# Fitting a minibinder to the ZU5 domain of SH3 domain-binding protein 4

The target, the ZU5 domain of human SH3 domain-binding protein 4, poses a problem of mixed chemistry. Its strands and loops place nonpolar side chains among serines, charged residues and backbone groups. A binder has to cover the greasy parts while compensating any polar group that it takes out of water.

Target sequence: TNIVCKLDSSGGAVQLPDTSISIHVPEGHVAPGETQQISMKALLDPPLELNSDRSCSISPVLEVKLSNLEVKTSIILEMKVSAEIKNDLFSKSTVGLQCLRSDSKEGPYVSVPLNCSCGDTVQAQLHNLEPCMYVAVV

Starting minibinder, 87 residues: GPEDNALVLNLKEQAKILSKKTRKRTVKTMKRFFGNVRKLLVKEYGEDAVKGMRSEYSLDGVFVVALATPEALARFLDVMERYMNNN

Predicted starting complex, target first:
């Protein structure tokens, strides 16, 4: 499963088909007259180390590539993960979700800060714009 | 019912794009993960803390852990959070 999308300076959103996984690109992320090509590919068989005694992968491993690394704005990766707590006495509605990043498929995978973890949505900024891997874990 | 005091993870959208082999592995990993949380809950609060606990694991990406009381669920979630953060 993959998608390749070309964007100009007006930006846009790129969504992996039939998923809730998207990248949001603001207007002005590249200079006028320049283009960006964003590639997203879901790896069907994620590496075994993501499924450890203390963590479990709850998303595919997402390979993200940008053709133009001269990016002037933040680019946001968004994944929706549905987690519901029924009859929560303390209004503790947050599950301990993390987003991990790696420079390669084999790792190492390192936690990255979340922009938002509201209910069932995970957002992370793309910090290092080299091709890399992202995955959500619980 | 199974919905009374429960954590429900609905990952159907993610499961659609995974191979059957990977989905089976994910179920196995989820069973191990929640099993380890259960063991820690018993270690900290005793065997009564998991009385009536039920778990459901589906290849379609839905995972449910239900407990007998809201208090038991709260304890389970607290232990789970600490377990995940103790890396």
């Amino acid at each position: 499963t993959n998608i390749v999308c070309k964007l100009d300076s007006s930006g846009g959103a790129v969504q992996l088909p039939d998923t809730s996984i998207s990248i949001h690109v603001p207007e002005g992320h590249v200079a006028p007259g320049e283009t960006q090509q964003i590639s997203m590919k879901a790896l069907l068989d994620p590496p075994l180390e993501l499924n450890s005694d203390r963590s479990c992968s709850i998303s595919p491993v997402l390979e993200v590539k940008l053709s133009n690394l001269e990016v002037k704005t933040s680019i946001i990766l968004e994944m929706k993960v549905s987690a519901e707590i029924k009859n929560d006495l303390f209004s503790k509605s947050t599950v301990g979700l993390q987003c991990l990043r790696s420079d390669s498929k084999e790792g190492p995978y390192v936690s990255v800060p979340l922009n938002c973890s509201c209910g069932d949505t995970v957002q992370a900024q793309l910090h290092n714009l080299e091709p890399c891997m992202y995955v959500a874990v619980v | 019912g199974p919905e009374d005091n429960a954590l429900v993870l609905n990952l159907k959208e993610q499961a659609k794009i995974l191979s059957k082999k990977t989905r089976k592995r994910t179920v196995k990993t989820m069973k191990r993960f929640f099993g380890n949380v259960r063991k820690l809950l018993v270690k900290e609060y005793g065997e009564d803390a998991v009385k009536g606990m039920r778990s459901e694991y589906s290849l379609d990406g839905v995972f449910v852990v239900a407990l007998a009381t809201p208090e038991a669920l709260a304890r389970f979630l607290d232990v789970m959070e600490r377990y995940m953060n103790n890396n």

Nothing here rests on a binding measurement; structures and outcomes alike are computed. Each round makes one or more replacements in the parent, the best design so far, and is compared with it. Replacements always refer to the binder.

## The binder's strand and helices

Round 1 enters L9I, I17L and Y83L, and the predicted effect is unfavorable for binding. The replacements change side-chain branching in the strand and helix 1 and remove an aromatic ring and hydroxyl from helix 3. Neither parent nor variant has a reliable placement on the target, so contacts cannot assign the blame.

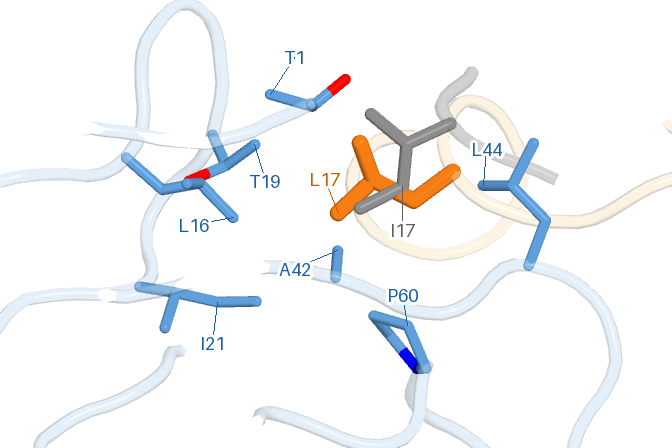
I17L with target residues including T19, I21 and P60; in close-ups the old side chain is gray, the new one orange and the target's residues blue. Here and below, any dashes link polar atoms that lie close in one sampled model; only those that persist from model to model count as bonds in the text.

Round 2 tries M30P; binding to the target drops, per the model. There is no trustworthy pose before or after. Proline lacks the amide hydrogen that a helix uses for its backbone bonds, so disruption of binder helix 2 is a reasonable inference.

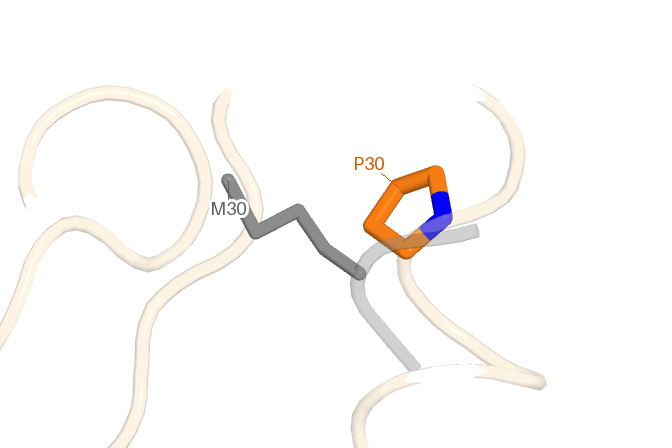
M30P, with the old binder laid onto the new pose and no target residue near enough to draw.

Round 3 combines P70M in helix 3 with N87E at the binder's C terminus. Put simply, this variant is expected to stick to the target about as before. Its position on the target remains uncertain, and neither replacement is kept.

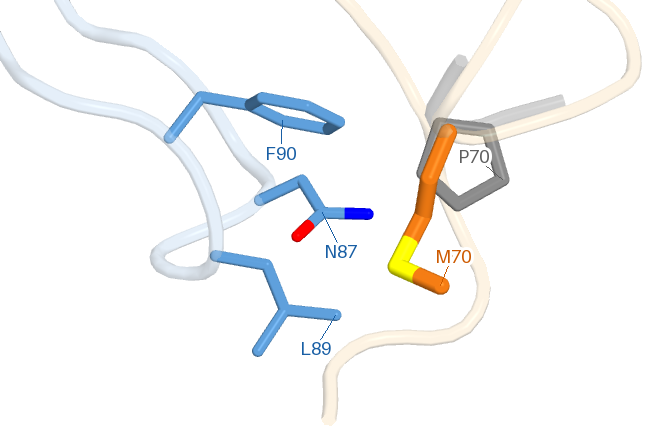
P70M beside target N87, L89 and F90.

In round 4, the V8Y variant's predicted affinity is lower than the parent's. No dependable contacts are available to explain it. Position 8 lies in the binder's strand, where a bulky tyrosine may be harder to accommodate than the compact valine.

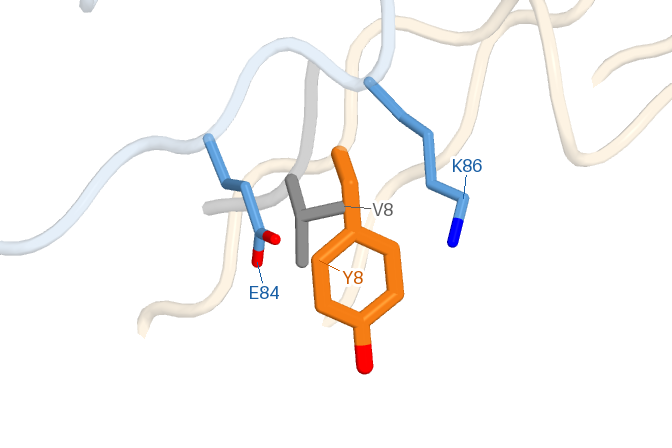
V8Y with target E84 and K86.

Round 5 makes E3W, Q14W and E71M, and the takeaway is that modelled binding holds roughly steady. Large nonpolar side chains replace polar ones in the N-terminal loop, helix 1 and helix 3, yet the binder still finds no settled pose. The parent stays.

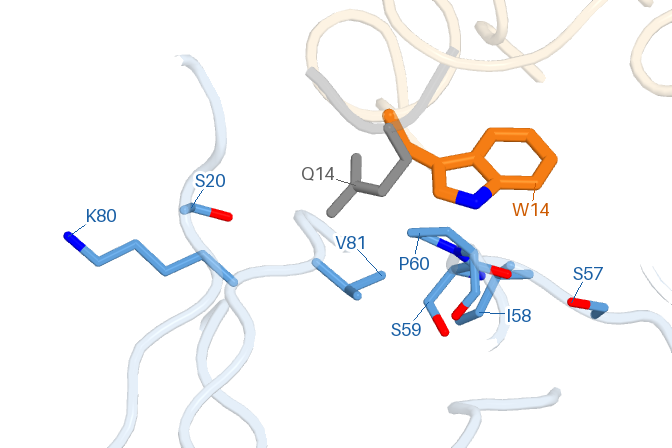
Q14W among target S20, I58, S59, P60, K80 and V81.

In round 6, the prediction for L7N places it below the parent. Asparagine is more polar than leucine and generally less suited to a strand, so it may weaken this part of the binder's fold. Without a credible pose for either design, that remains conjecture.

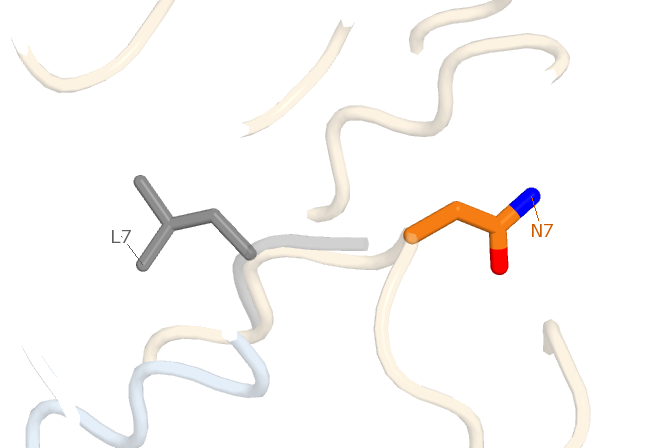
L7N, with the old binder overlaid on the new pose and no target residue within drawing range.

## Binder loops and polar contacts

Round 7 enters E3D and L18M, with a predicted effect that is slightly favorable for binding. Where the parent has no definite placement, the variant has readable contacts. Binder D3 grazes target K86, and binder M18, in the loop after helix 1, rests against target S59. The flexible methionine may fit this surface better than branched leucine, though the two replacements cannot be separated. Both are carried forward.

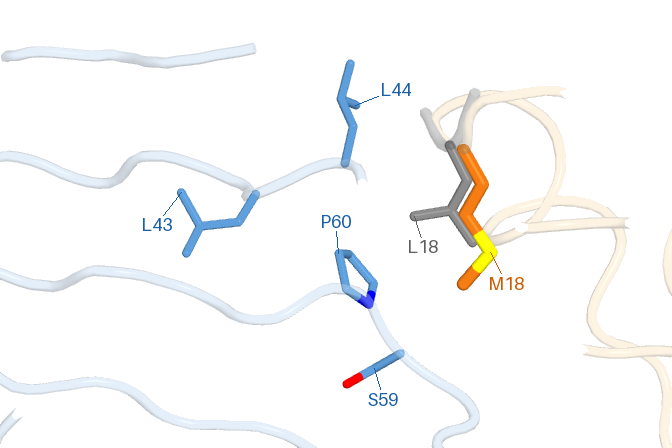
L18M with target L43, L44, S59 and P60.

Round 8 tries N36K; computed binding falls. In the parent, N36 of helix 2 only brushes target D53. A lysine near an aspartate might seem to promise a salt bridge, but the variant loses its reliable pose, and so faint an original contact does not explain why.

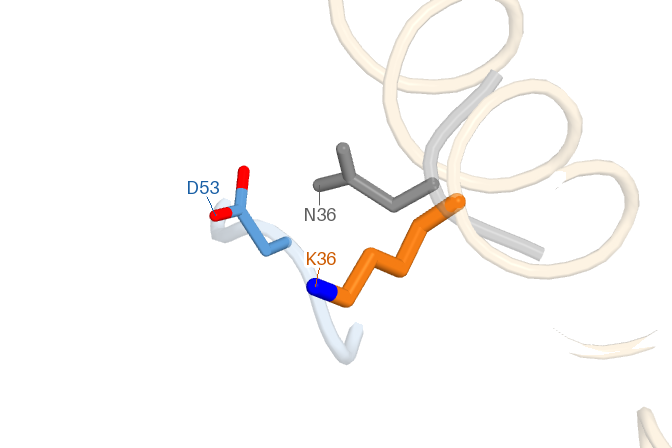
N36K and target D53.

Round 9 pairs N10Y with N86E. Put simply, the binder is predicted to stick less tightly. In the parent, strand residue N10 makes a backbone-to-backbone hydrogen bond with target S82, and the backbone of tail residue N86 bonds to target R54. The variant cannot be placed with confidence. Since both bonds use the binder's main chain, they do not reveal which new side chain is at fault.

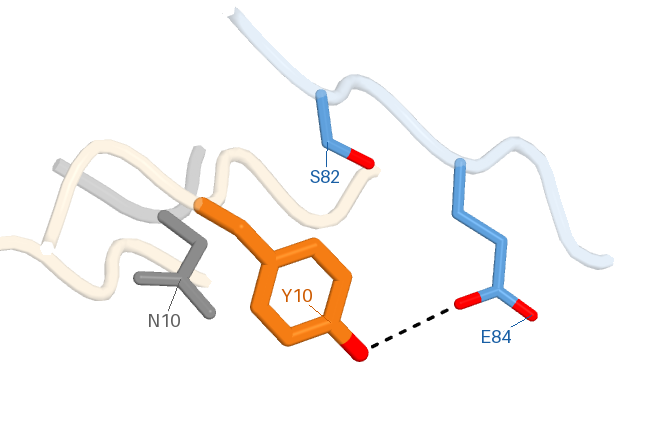
N10Y alongside target S82 and E84.

## Helix 1 and the surrounding interface

In round 10, the variant carrying Q14M and N86S has a far higher predicted affinity than the parent. Binder Q14, in helix 1, lies against target S59 and P60 and hydrogen-bonds to the backbone of target K80. M14 gives up that bond, keeps the packing, and also reaches target I21, M79 and V81, a nonpolar group that plausibly suits methionine better than an amide.

In the binder's tail, S86 hydrogen-bonds to target R54, as the backbone of N86 does in the parent. Binder E13 and F33 gain packing on target K80 and S55, respectively, while binder N5 and E71 lose contact with target N87 and L89. This round alone cannot divide the credit, and both replacements join the parent.

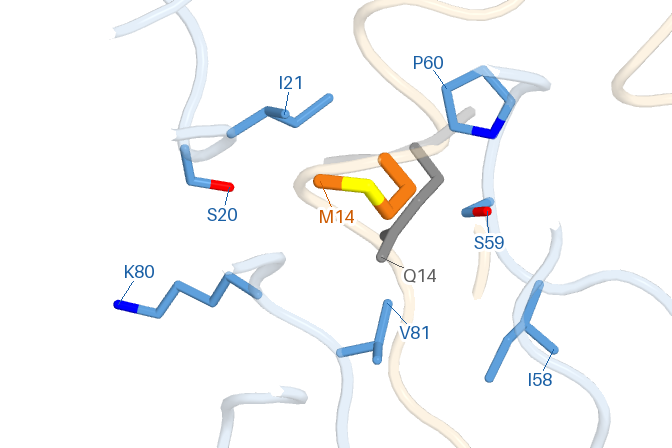
Q14M with target residues including I21, S59, P60, K80 and V81.

Round 11 makes M14Q and M84F, and the takeaway is that predicted binding deteriorates sharply. The parent's M14 covers the patch around target I21 and M79, while its M84, in helix 3, sits against target V137 and V138. With both methionines replaced, no dependable pose remains. Lost nonpolar packing and a poorly fitting rigid ring could each contribute.

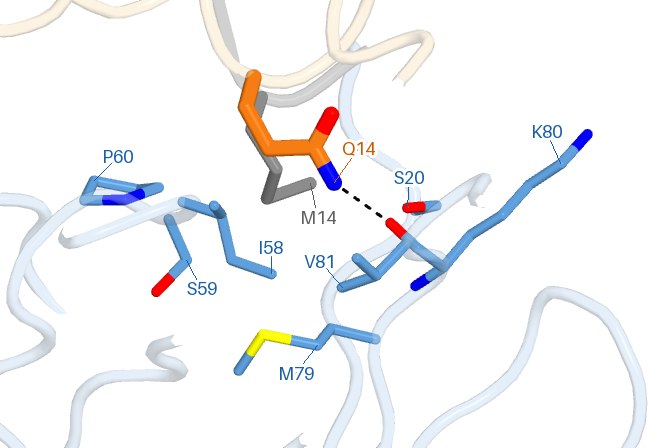
M14Q near target S59, P60, M79, K80 and V81.

In round 12, modelling of E13D with T26V places the pair about level with the parent. Binder E13 leans on target S20 and K80, whereas the shorter D13 only just reaches S20. In helix 2, binder T26 skims target C56 and S57, and V26 skims only S57. Hydrogen bonds from binder P2, D3 and N5 to target K86 and N87 appear, while those from binder D4 to target N87 and from binder S19 and T22 to target D45 disappear. These shifts may cancel, and the parent stays.

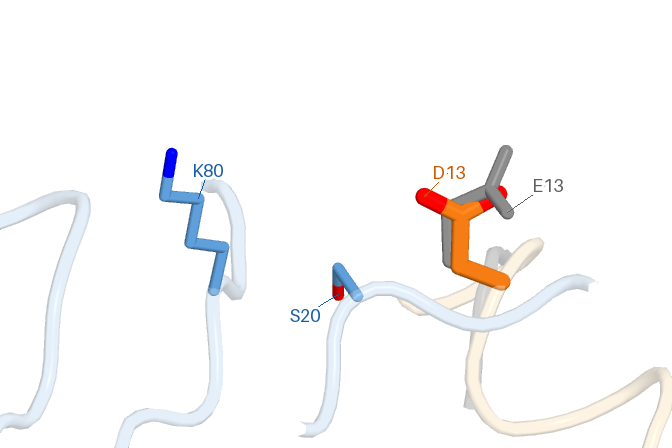
E13D with target S20 and K80.

Round 13 enters M14Q alone, and the computed effect is unfavorable for binding. Glutamine recovers its hydrogen bond to the backbone of target K80 and still meets target S59 and P60, but no longer packs against I21, M79 or V81. Among other shifts, binder E13 trades its packing on target K80 for hydrogen bonds to target S20.

With position 14 isolated, nonpolar coverage appears to be worth more than these added polar bonds. The loss is smaller than in round 11, which suggests that M84F does further harm there.

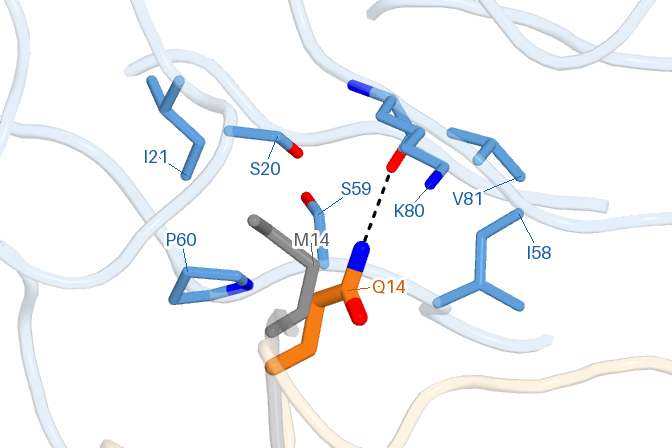
M14Q among target I21, I58, S59, P60, K80 and V81.

## From the strand to helices 2 and 3

Round 14 tries L11A; binding rises, per the model. In the loop between the binder's strand and helix 1, leucine and alanine both lie against target I58. The variant loses a backbone hydrogen bond from binder D4 to target N87 and the packing of binder F33 on target S55, so the contacts do not explain the gain. A smaller side chain may relieve crowding. L11A is carried forward.

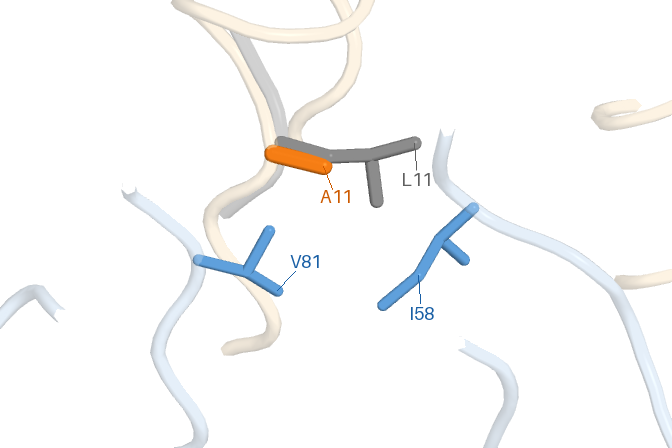
L11A beside target I58 and V81.

Round 15 combines D3E and M80R. Put simply, the prediction is that this binder probably sticks less tightly. Binder D3 has no persistent contact in the parent, and E3 merely grazes target K86. In helix 3, binder M80 brushes target V95, and R80 brushes both V95 and G96.

Elsewhere, binder L7, M18 and T26 gain contacts with target V95, I58 and S57, respectively. However, binder F33 loses its packing on target R54, and binder Y83 on target D53 and R54. Those losses may outweigh the gains, and the parent stays.

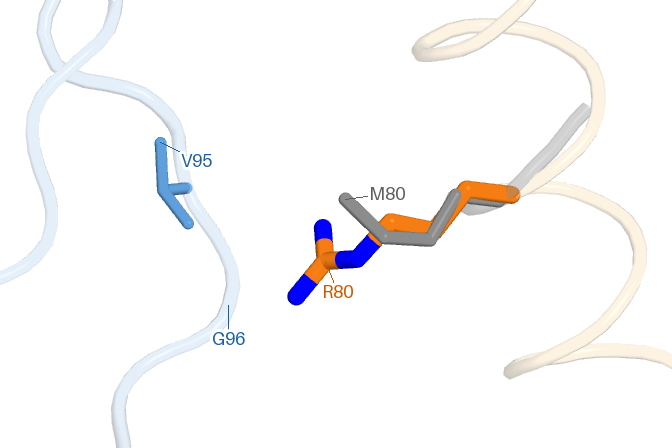
M80R with target V95 and G96.

In round 16, the variant with L9I, T22S and M80R has a higher expected affinity than the parent. Binder I9 meets target A83 and V138 just as L9 does, and its branching near the backbone may favor the strand. In helix 2, binder S22 keeps the hydrogen bond to target D45 but drops threonine's contacts with target L44 and P46. Neighbors take these over: binder S19 pairs with the L44 backbone, and binder M18 settles against P46.

Binder R80 makes only glancing contact with target V95, G96 and V138. Binder T26 gains a bond to the backbone of target S57, while binder M14, Y83 and M84 lose packing on target V81, R54 and V138, respectively. No single replacement can claim the improvement, and all three are kept.

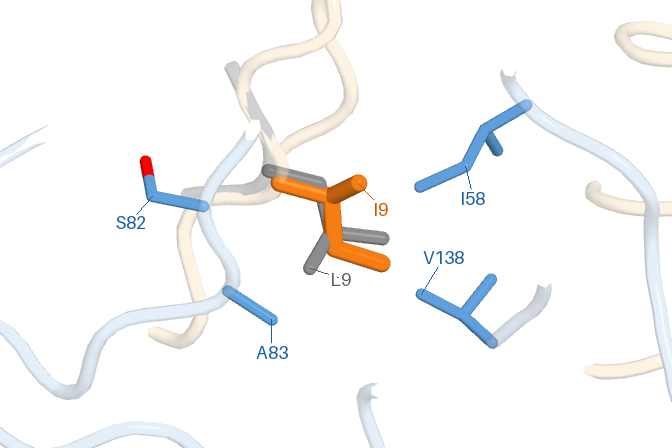
L9I with target I58, S82, A83 and V138.

## The whole interface

The round 16 design is the best overall, with a confidently modelled interface and far better predicted binding than the start. It carries E3D, L9I, L11A, Q14M, L18M, T22S, M80R and N86S.

Final sequence: GPDDNALVINAKEMAKIMSKKSRKRTVKTMKRFFGNVRKLLVKEYGEDAVKGMRSEYSLDGVFVVALATPEALARFLDVRERYMNSN

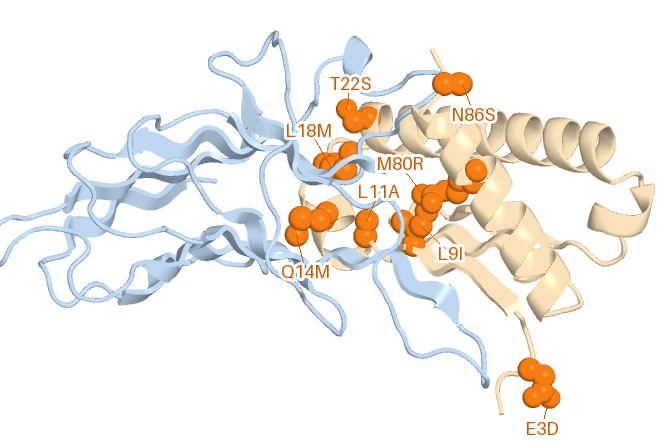
The final complex, with the target pale blue, the binder pale orange and side chains that differ from the start as orange spheres.

The predictions favor a binder that pairs a strand with the target and packs nonpolar side chains beside it. Binder A6, V8 and N10 bond backbone to backbone with target K86, E84 and S82, while binder I9 covers target A83 and V138. The clearest side-chain preferences are methionine over glutamine at binder position 14, facing target I21, P60 and M79, and alanine over leucine at position 11, facing target I58. Binder I17 and M18 extend this nonpolar surface, and binder M30, P70 and L77 cover target V138, L89 and I85, respectively.

Along the target's polar loops, the favored design offers hydrogen bonds. Binder S19 and S22 engage target D45; binder R25, T26 and Y83 reach the backbone of target P46, S57 and D53; and the binder's tail backbone meets target R54. These roles are read from the modelled structure and are not tested singly.

The predictions argue against proline at binder position 30, asparagine at 7, tyrosine at 8 and lysine at 36, and less directly against phenylalanine at 84. Added bulk or a nearby opposite charge is no guarantee of better predicted binding; each side chain has to suit both the space on the target and the binder's own fold.